Minibinder design against Sigma-24

A phenylalanine on a helix of Sigma-24, from Rikenellaceae, marked this binding site, its aromatic ring flanked in sequence by an arginine and an isoleucine. The starting design was a three-helix minibinder of 63 residues. All structures and binding outcomes here were predictions, with no experimental measurements behind them.

Target sequence: MDMKPDKPTDRELIERTLAGDTTCFETLFDRYRRQLYASILGKCGEQDAGDIIQETYVKAYFNLPRYNPEYTFGQWIYTIARNLFIDFARRKRSAGNTVSIDGENGDGINPPCDTLNPEERIISRQRGRMLDNLMSELPPRYRTMIELRFIGEYSYDEIAEKLGMPIGTVKTRIHRAREKLCALITARKLL

Starting binder: MPNLDFLSPFDQRILFSMVRRLGRKSPEKARRFLERFPEEMRKIEDGEKRFLSAVQMFLRYVD

Here is the predicted structure of the unmutated complex.
Amino acid sequence: MDMKPDKPTDRELIERTLAGDTTCFETLFDRYRRQLYASILGKCGEQDAGDIIQETYVKAYFNLPRYNPEYTFGQWIYTIARNLFIDFARRKRSAGNTVSIDGENGDGINPPCDTLNPEERIISRQRGRMLDNLMSELPPRYRTMIELRFIGEYSYDEIAEKLGMPIGTVKTRIHRAREKLCALITARKLL
Amino acid sequence: MPNLDFLSPFDQRILFSMVRRLGRKSPEKARRFLERFPEEMRKIEDGEKRFLSAVQMFLRYVD
């Protein structure tokens, strides 16, 4: 008798995610990622479609406890993506022609800046400048560690290879860079 | 799951980027972070200080 491999259902993955196993949400979302992307790609550019899918991921995860199981997860996730696309299209109609201003400001260490309204754009620039100022206070050897490890998401082994240094040295520098940056942030919060 | 409506869209993106990164490597760390982050951020009324504290938590919990 053949045994068939069982795949977890969407409901099982939702329950495990709510119980704290966040890797289950990645598995769940990956079932829909390509279809969501394809549904949006024809309506906007490739970069904007990717950004909308990323926001859909975050929004769905945040709202998962409010998911109504009378609807399939697919119906629910497509509704979220549709609403985010509508918001994107509204913002694009309202933005006017602002040539190349947003990409140059505050984009160093920041999370991706999507199509934000004017107020959100100002906040994003201010936060980017704050991070740049803090980073500039770090000695370059520590700044490089933050950039590679936390922004670039490189592993310790990859960083050791890129910089030509022993992995033990990489680990020590990352630890010290983190401590130094946290101390600078703490000092900034007191002022 | 805690209510996150008090966080700006920018800060929510930071949170969920951190959750994604942590969840791939350590589901327990991601769960603890999700429990702690809203509680800590809700105590902070100033938007800039809240953002800076989010960056500190990111540095402490992601690696």
């Amino acid at each position: 008798m053949d045994m068939k491999p069982d795949k977890p259902t969407d409901r099982e993955l939702i329950e495990r995610t709510l119980a704290g196993d966040t890797t289950c949400f990645e598995t769940l979302f990956d079932r829909y990622r390509r279809q969501l992307y394809a549904s949006i790609l024809g309506k906007c550019g490739e970069q904007d479609a990717g950004d909308i899918i990323q926001e859909t991921y975050v929004k769905a995860y945040f709202n998962l406890p409010r998911y109504n199981p009378e609807y399939t997860f697919g119906q629910w996730i497509y509704t979220i993506a549709r609403n985010l696309f509508i918001d994107f299209a509204r913002r694009k109609r309202s933005a006017g022609n602002t040539v190349s201003i947003d990409g140059e400001n505050g984009d160093g260490i920041n999370p991706p800046c999507d199509t934000l309204n004017p107020e959100e754009r100002i906040i994003s620039r201010q936060r980017g400048r704050m991070l740049d100022n803090l980073m500039s206070e770090l000695p370059p050897r520590y700044r490089t560690m933050i950039e590679l490890r936390f922004i670039g998401e490189y592993s310790y082994d990859e960083i050791a290879e890129k910089l030509g240094m022993p992995i033990g040295t990489v680990k020590t520098r990352i630890h010290r860079a983190r401590e130094k940056l946290c101390a600078l942030i703490t000092a900034r919060k007191l002022l | 799951m805690p209510n996150l409506d008090f966080l700006s869209p920018f800060d929510q993106r930071i949170l969920f980027s951190m959750v994604r990164r942590l969840g791939r490597k350590s589901p327990e760390k991601a769960r603890r972070f999700l429990e702690r982050f809203p509680e800590e951020m809700r105590k902070i009324e100033d938007g800039e200080k809240r953002f800076l504290s989010a960056v500190q938590m990111f540095l402490r919990y992601v690696d």

Each design made several swaps in the parent sequence, the best binder up to that point, so no outcome could be assigned to one swap alone.

The first design changed Val19 to Gly, Arg20 to Met, Lys25 to Leu and Gln56 to Ser, and predicted affinity fell sharply. No reliable binding pose emerged. Binder Gln56 had hydrogen-bonded to target Thr186, Lys189 and the Cys182 backbone, a span probably too wide for serine.

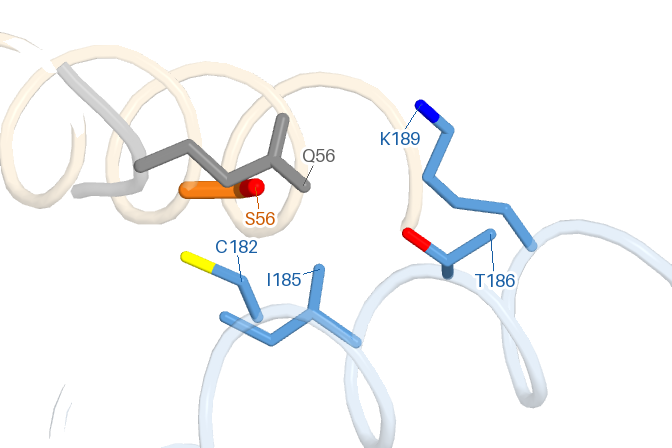
Gln56 to Ser, with the old side chain gray, the new one orange, and target Cys182, Ile185, Thr186 and Lys189 blue. Throughout, dashed lines are the polar contacts of just the one model drawn; the text goes by what most predictions agree on, which may be fewer bonds.

Swapping Asp5 to Ile, Phe16 to Tyr, Arg20 to Leu and Val55 to Gln gave a much poorer predicted binder that could not be placed with confidence. Binder Phe16 had rested on target Val58 and Phe62, and Val55 on target Leu131 and Ile185. Added polarity may have suited neither greasy patch.

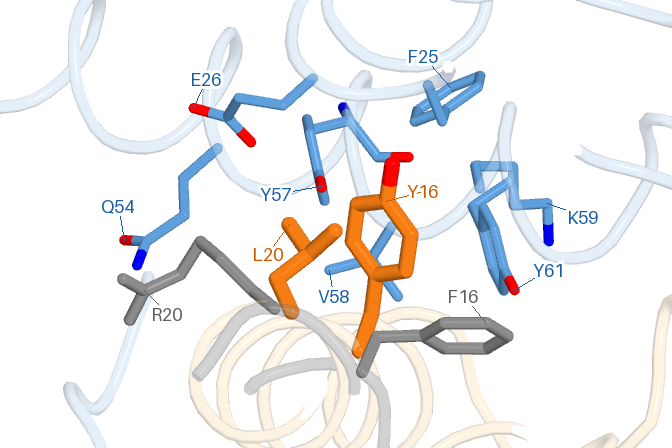
Phe16 to Tyr and Arg20 to Leu, overlaid on the parent pose near target Tyr57 and Val58.

With Leu4 to Met, Arg13 to Asn, Ala30 to Glu and Phe51 to Met, the design came out far behind in the prediction, its position uncertain. Binder Arg13 had formed a salt bridge with target Glu55, which a short, neutral asparagine could not reproduce.

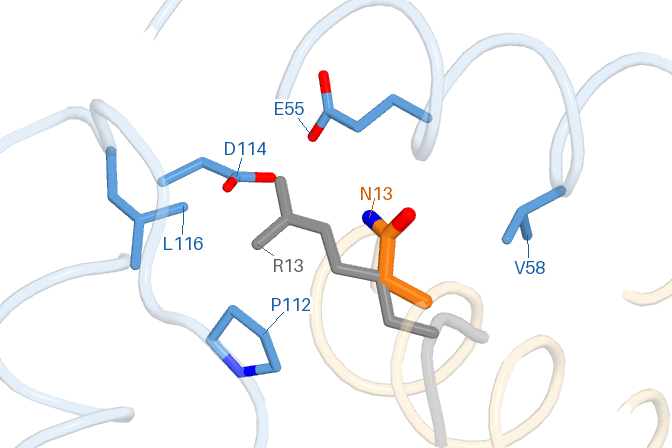
Arg13 to Asn, overlaid on the parent pose near target Glu55 and Val58.

The combination of Arg13 to Phe, Pro27 to Val, Phe51 to Ile and Leu59 to Phe was predicted to be very damaging and yielded no dependable complex. Leu59, on the binder's third helix, had nestled among target Phe150, Arg178, Leu181 and Cys182, where a rigid ring may have been too bulky.

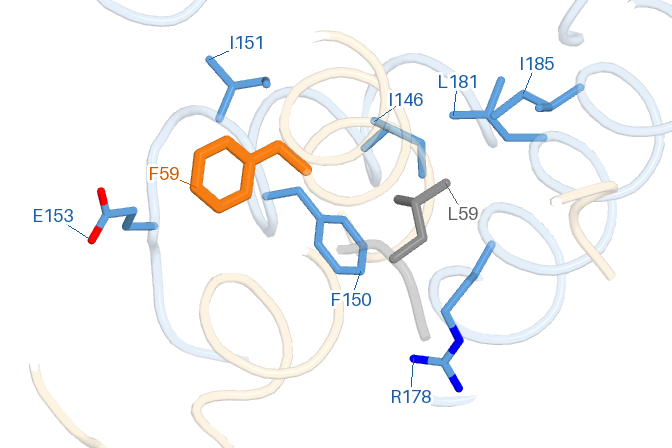
Leu59 to Phe, overlaid on the parent pose near target Phe150, Arg178 and Leu181.

After Leu4 to Phe, Arg24 to Gln, Lys49 to Ser and Gln56 to Glu, predicted affinity fell steeply, and the pose was unresolved. Binder Arg24 had paired with target Glu26, a bridge requiring its charge. At binder position 56, glutamate kept glutamine's shape but lacked its hydrogen-bond donor, a possible further cost.

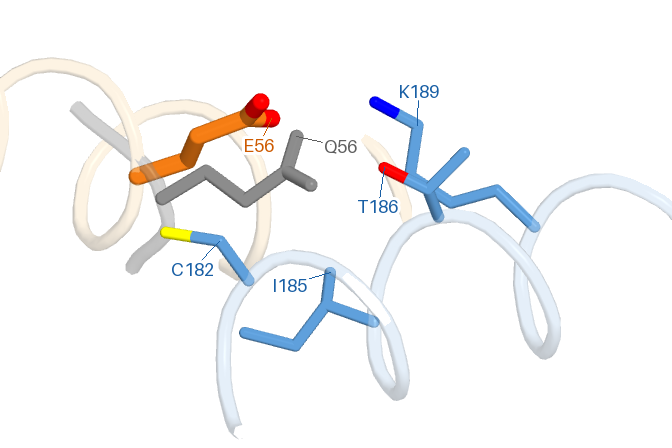
Gln56 to Glu, overlaid on the parent pose near target Cys182, Thr186 and Lys189.

Phe10 to Arg, Phe51 to Leu and Ser53 to Leu together were predicted to be very harmful, leaving no trustworthy interface. Both binder phenylalanines had leaned against target Arg127, which might repel an incoming arginine. Leucine also lacked the hydroxyl with which binder Ser53 had bonded to target Lys189.

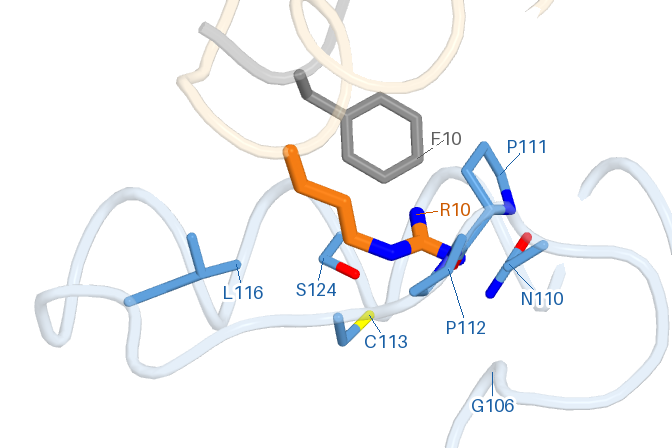
Phe10 to Arg, overlaid on the parent pose near target Pro111 and Ser124.

A design carrying Leu4 to Ser, Phe51 to Leu, Gln56 to Leu and Arg60 to Phe was a far poorer predicted binder, with no clear docking arrangement. Serine offered little to replace the nonpolar contact of binder Leu4 with target Phe62, and leucine could not supply the side-chain hydrogen bonds of binder Gln56.

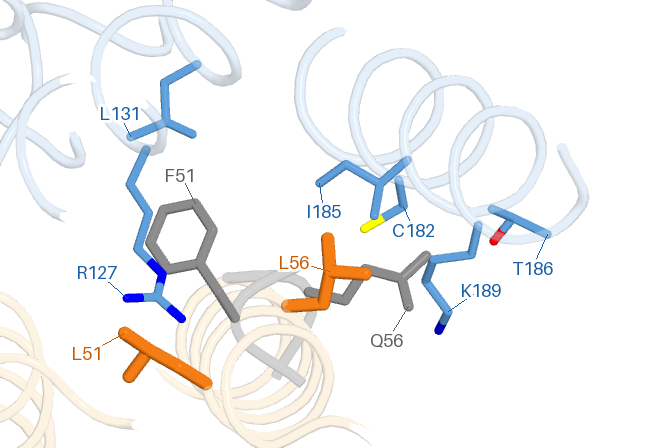
Gln56 to Leu and Phe51 to Leu, overlaid on the parent pose near target Arg127, Leu131 and Thr186.

Next came Phe10 to Ser, Leu34 to Ile and Val55 to Ile, which finished far behind in the prediction, their placement in doubt. Serine removed the ring that had covered target Pro111, Ser124 and Arg127. Binder Leu34 had met target Tyr61, and isoleucine's different branching may have altered that fit.

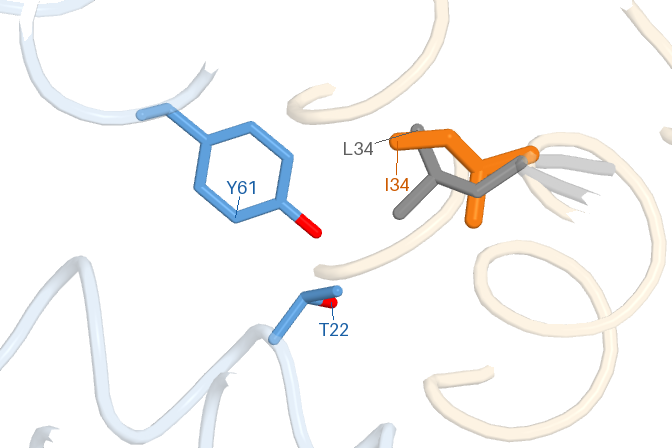
Leu34 to Ile, overlaid on the parent pose near target Thr22 and Tyr61.

Changing Pro9 to Phe, Phe51 to Leu and Phe58 to Tyr was predicted to be severely damaging, and no convincing pose resulted. Binder Phe51 had lain against target Arg127 and Leu131, a surface leucine may have covered less well. Tyrosine added a polar hydroxyl where binder Phe58 had touched target Phe150.

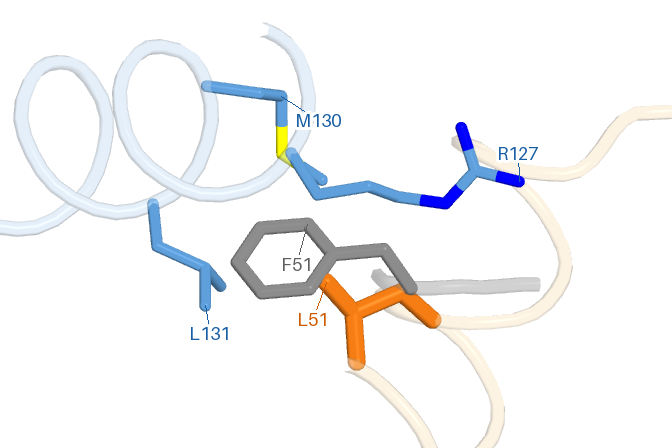
Phe51 to Leu beside target Arg127, Met130 and Leu131.

With Phe10 to Ser, Asp11 to Glu, Ser26 to Asn and Gln56 to Leu, predicted affinity fell a long way, and the new contacts could not be determined. Binder Asp11 had bridged to target Arg127. Glutamate kept that charge with a longer reach, but the design also gave up an interface ring and a hydrogen-bonding amide.

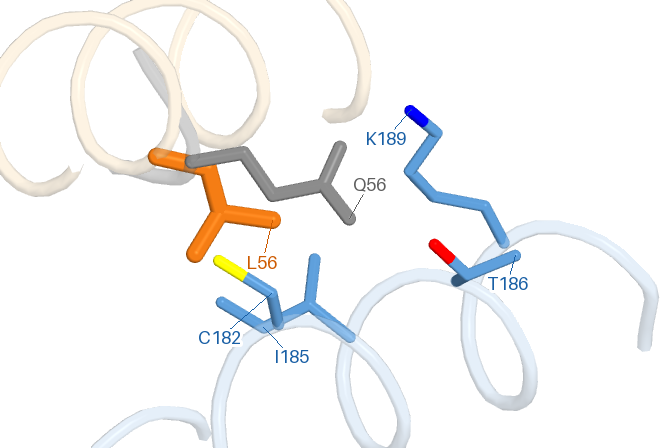
Gln56 to Leu, overlaid on the parent pose near target Cys182, Thr186 and Lys189.

Pro9 to Leu, Ile14 to Val and Ser17 to Met, all in the first helix, made a better predicted binder. Binder Pro9 had only grazed target Glu120, whereas Leu9 settled against target Leu116 and Glu120. The backbones of binder Leu9 and Phe10 both gained hydrogen bonds to that glutamate, plausibly helped by the backbone NH that proline lacks. Binder Val14 lost isoleucine's contact with target Pro111, and Met17 found no steady partner. This design became the parent sequence.

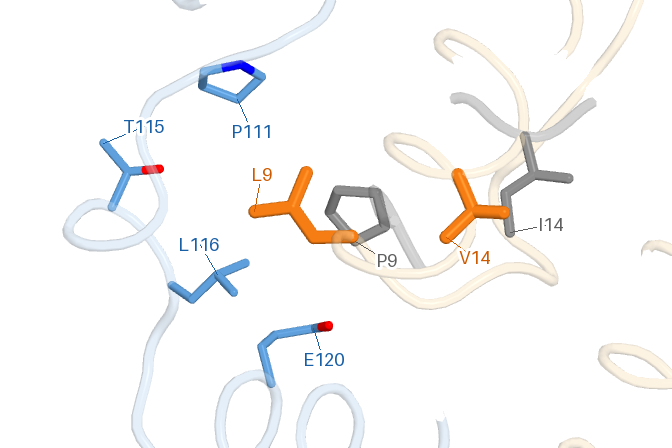
Pro9 to Leu and Ile14 to Val beside target Pro111, Leu116 and Glu120.

On that background, Phe10 to Tyr, Phe16 to Glu and Met57 to Leu came out behind in the prediction. Binder Tyr10 broadened its contacts and hydrogen-bonded to target Asn110, but its neighbor Leu9 lost its hold on target Leu116 and Glu120. Binder position 16, without a steady contact in the parent sequence, now set a charge against nonpolar target Val58 and Phe62. Either change may have outweighed the gains.

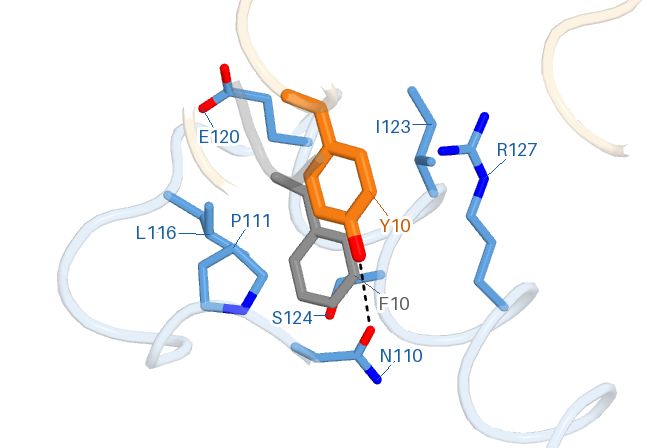
Phe10 to Tyr beside target Asn110, Glu120 and Arg127.

The swaps Gly23 to Ala, Phe37 to Ala, Met41 to Leu and Ala54 to Leu were jointly predicted to be helpful. Their own contacts did not explain this, since binder Ala23 merely brushed target Thr22 and the others had no steady partner before or after. The pose shifted, however, and binder Arg13 gained salt bridges to target Asp48 and Asp51, while binder Met1 lost contacts. Repacking within the binder may have repositioned its helices. All four swaps were carried into the parent sequence.

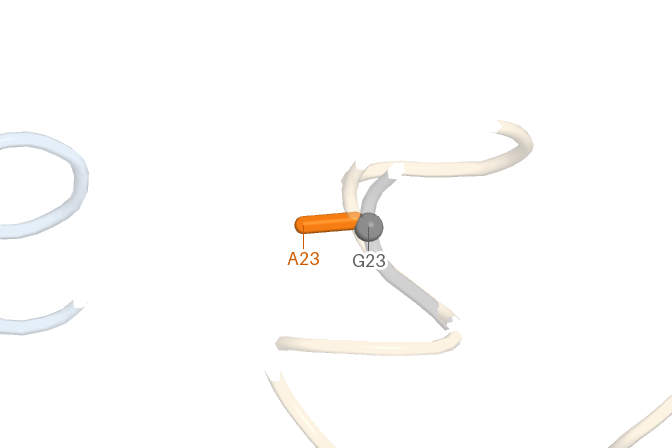
Gly23 to Ala, with the old binder overlaid on the new pose and no target residue near enough to draw.

Adding Leu34 to Ala, Val55 to Ile and Arg60 to Tyr produced a much poorer predicted binder. Binder Ile55 reached target Leu131 as well as Ile185, but the small Ala34 lost leucine's contact with target Phe62. The binder moved, and its Arg13 parted from target Asp48 and Asp51, probably a greater loss than the added packing could repay.

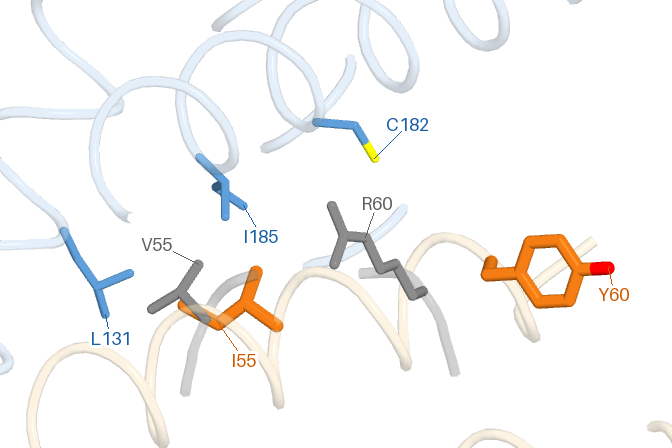
Val55 to Ile and Arg60 to Tyr beside target Leu131, Cys182 and Ile185.

Phe16 to Leu, Arg31 to Gln, Glu48 to Asp and Leu52 to Arg were predicted to be highly damaging as a set, with no credible bound arrangement. Binder Leu52 had sat against target Met130, Arg188 and Lys189, so arginine there may have met charge repulsion.

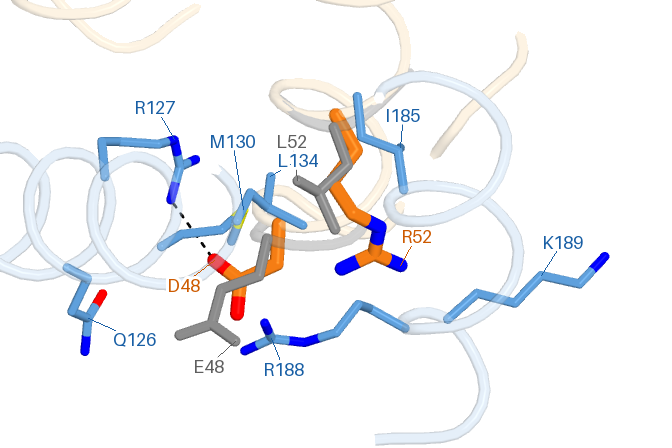
Leu52 to Arg and Glu48 to Asp beside target Met130, Arg188 and Lys189.

Following Leu9 to Thr, Lys25 to Arg, Leu34 to Asp and Leu59 to Ala, predicted affinity fell heavily. In a shifted pose, binder Ala59 scarcely reached target Phe150, Arg178 and Leu181, and binder Asp34 no longer met target Phe62. Binder Thr9 hydrogen-bonded to target Glu120 but lost leucine's contact with target Phe88, while binder Arg25 kept a positive charge near target Arg149. The loss of nonpolar packing was a likely contributor.

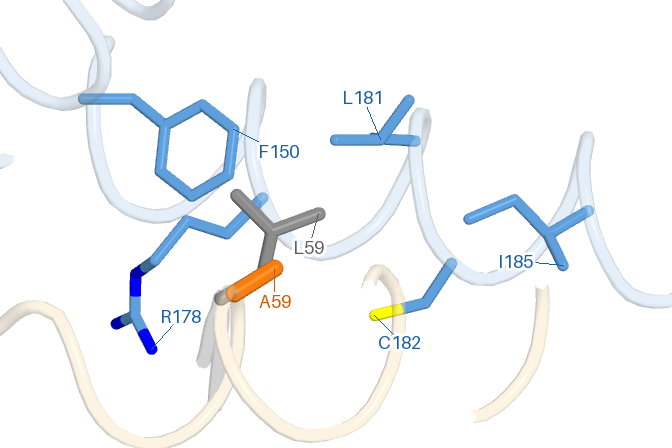
Leu59 to Ala beside target Phe150, Arg178 and Leu181.

The best design overall combined Pro9 to Leu, Ile14 to Val, Ser17 to Met, Gly23 to Ala, Phe37 to Ala, Met41 to Leu and Ala54 to Leu. It was a far better predicted binder than the start, with a confidently modelled interface.

Final binder: MPNLDFLSLFDQRVLFMMVRRLARKSPEKARRFLERAPEELRKIEDGEKRFLSLVQMFLRYVD

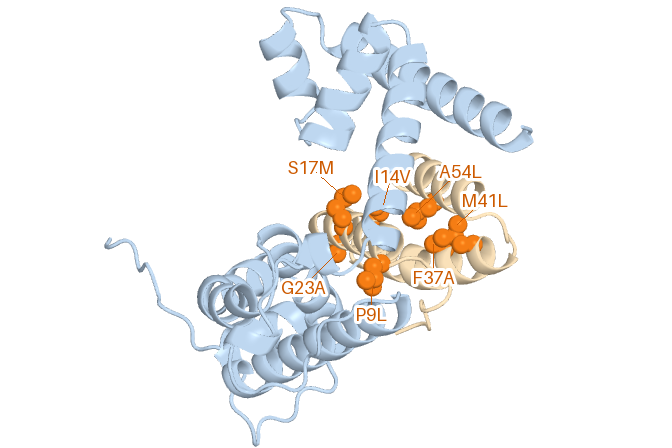
The final complex, with the target pale blue, the binder pale orange and side chains that differ from the start as orange spheres.

The predictions favored a binder whose third helix laid Phe51, Leu52, Val55 and Leu59 across target Met130, Leu131, Phe150 and Ile185, with the amide of binder Gln56 bonding to target Cys182, Thr186 and Lys189. On the binder's first helix, they favored leucine and an available backbone NH at position 9 beside target Glu120, Phe10 and Asp11 against target Arg127, and Arg13 facing target Asp48 and Asp51. On the second, binder Leu34 supplied nonpolar contact with target Phe62. With the caution that swaps were always tested in groups, the predictions argued against replacing binder Phe10, Phe51 or Gln56, neutralizing Arg13, resizing Val55 or Leu59, or putting charges at nonpolar contacts. They left room for changes away from the contact surface that may adjust how the helices sit.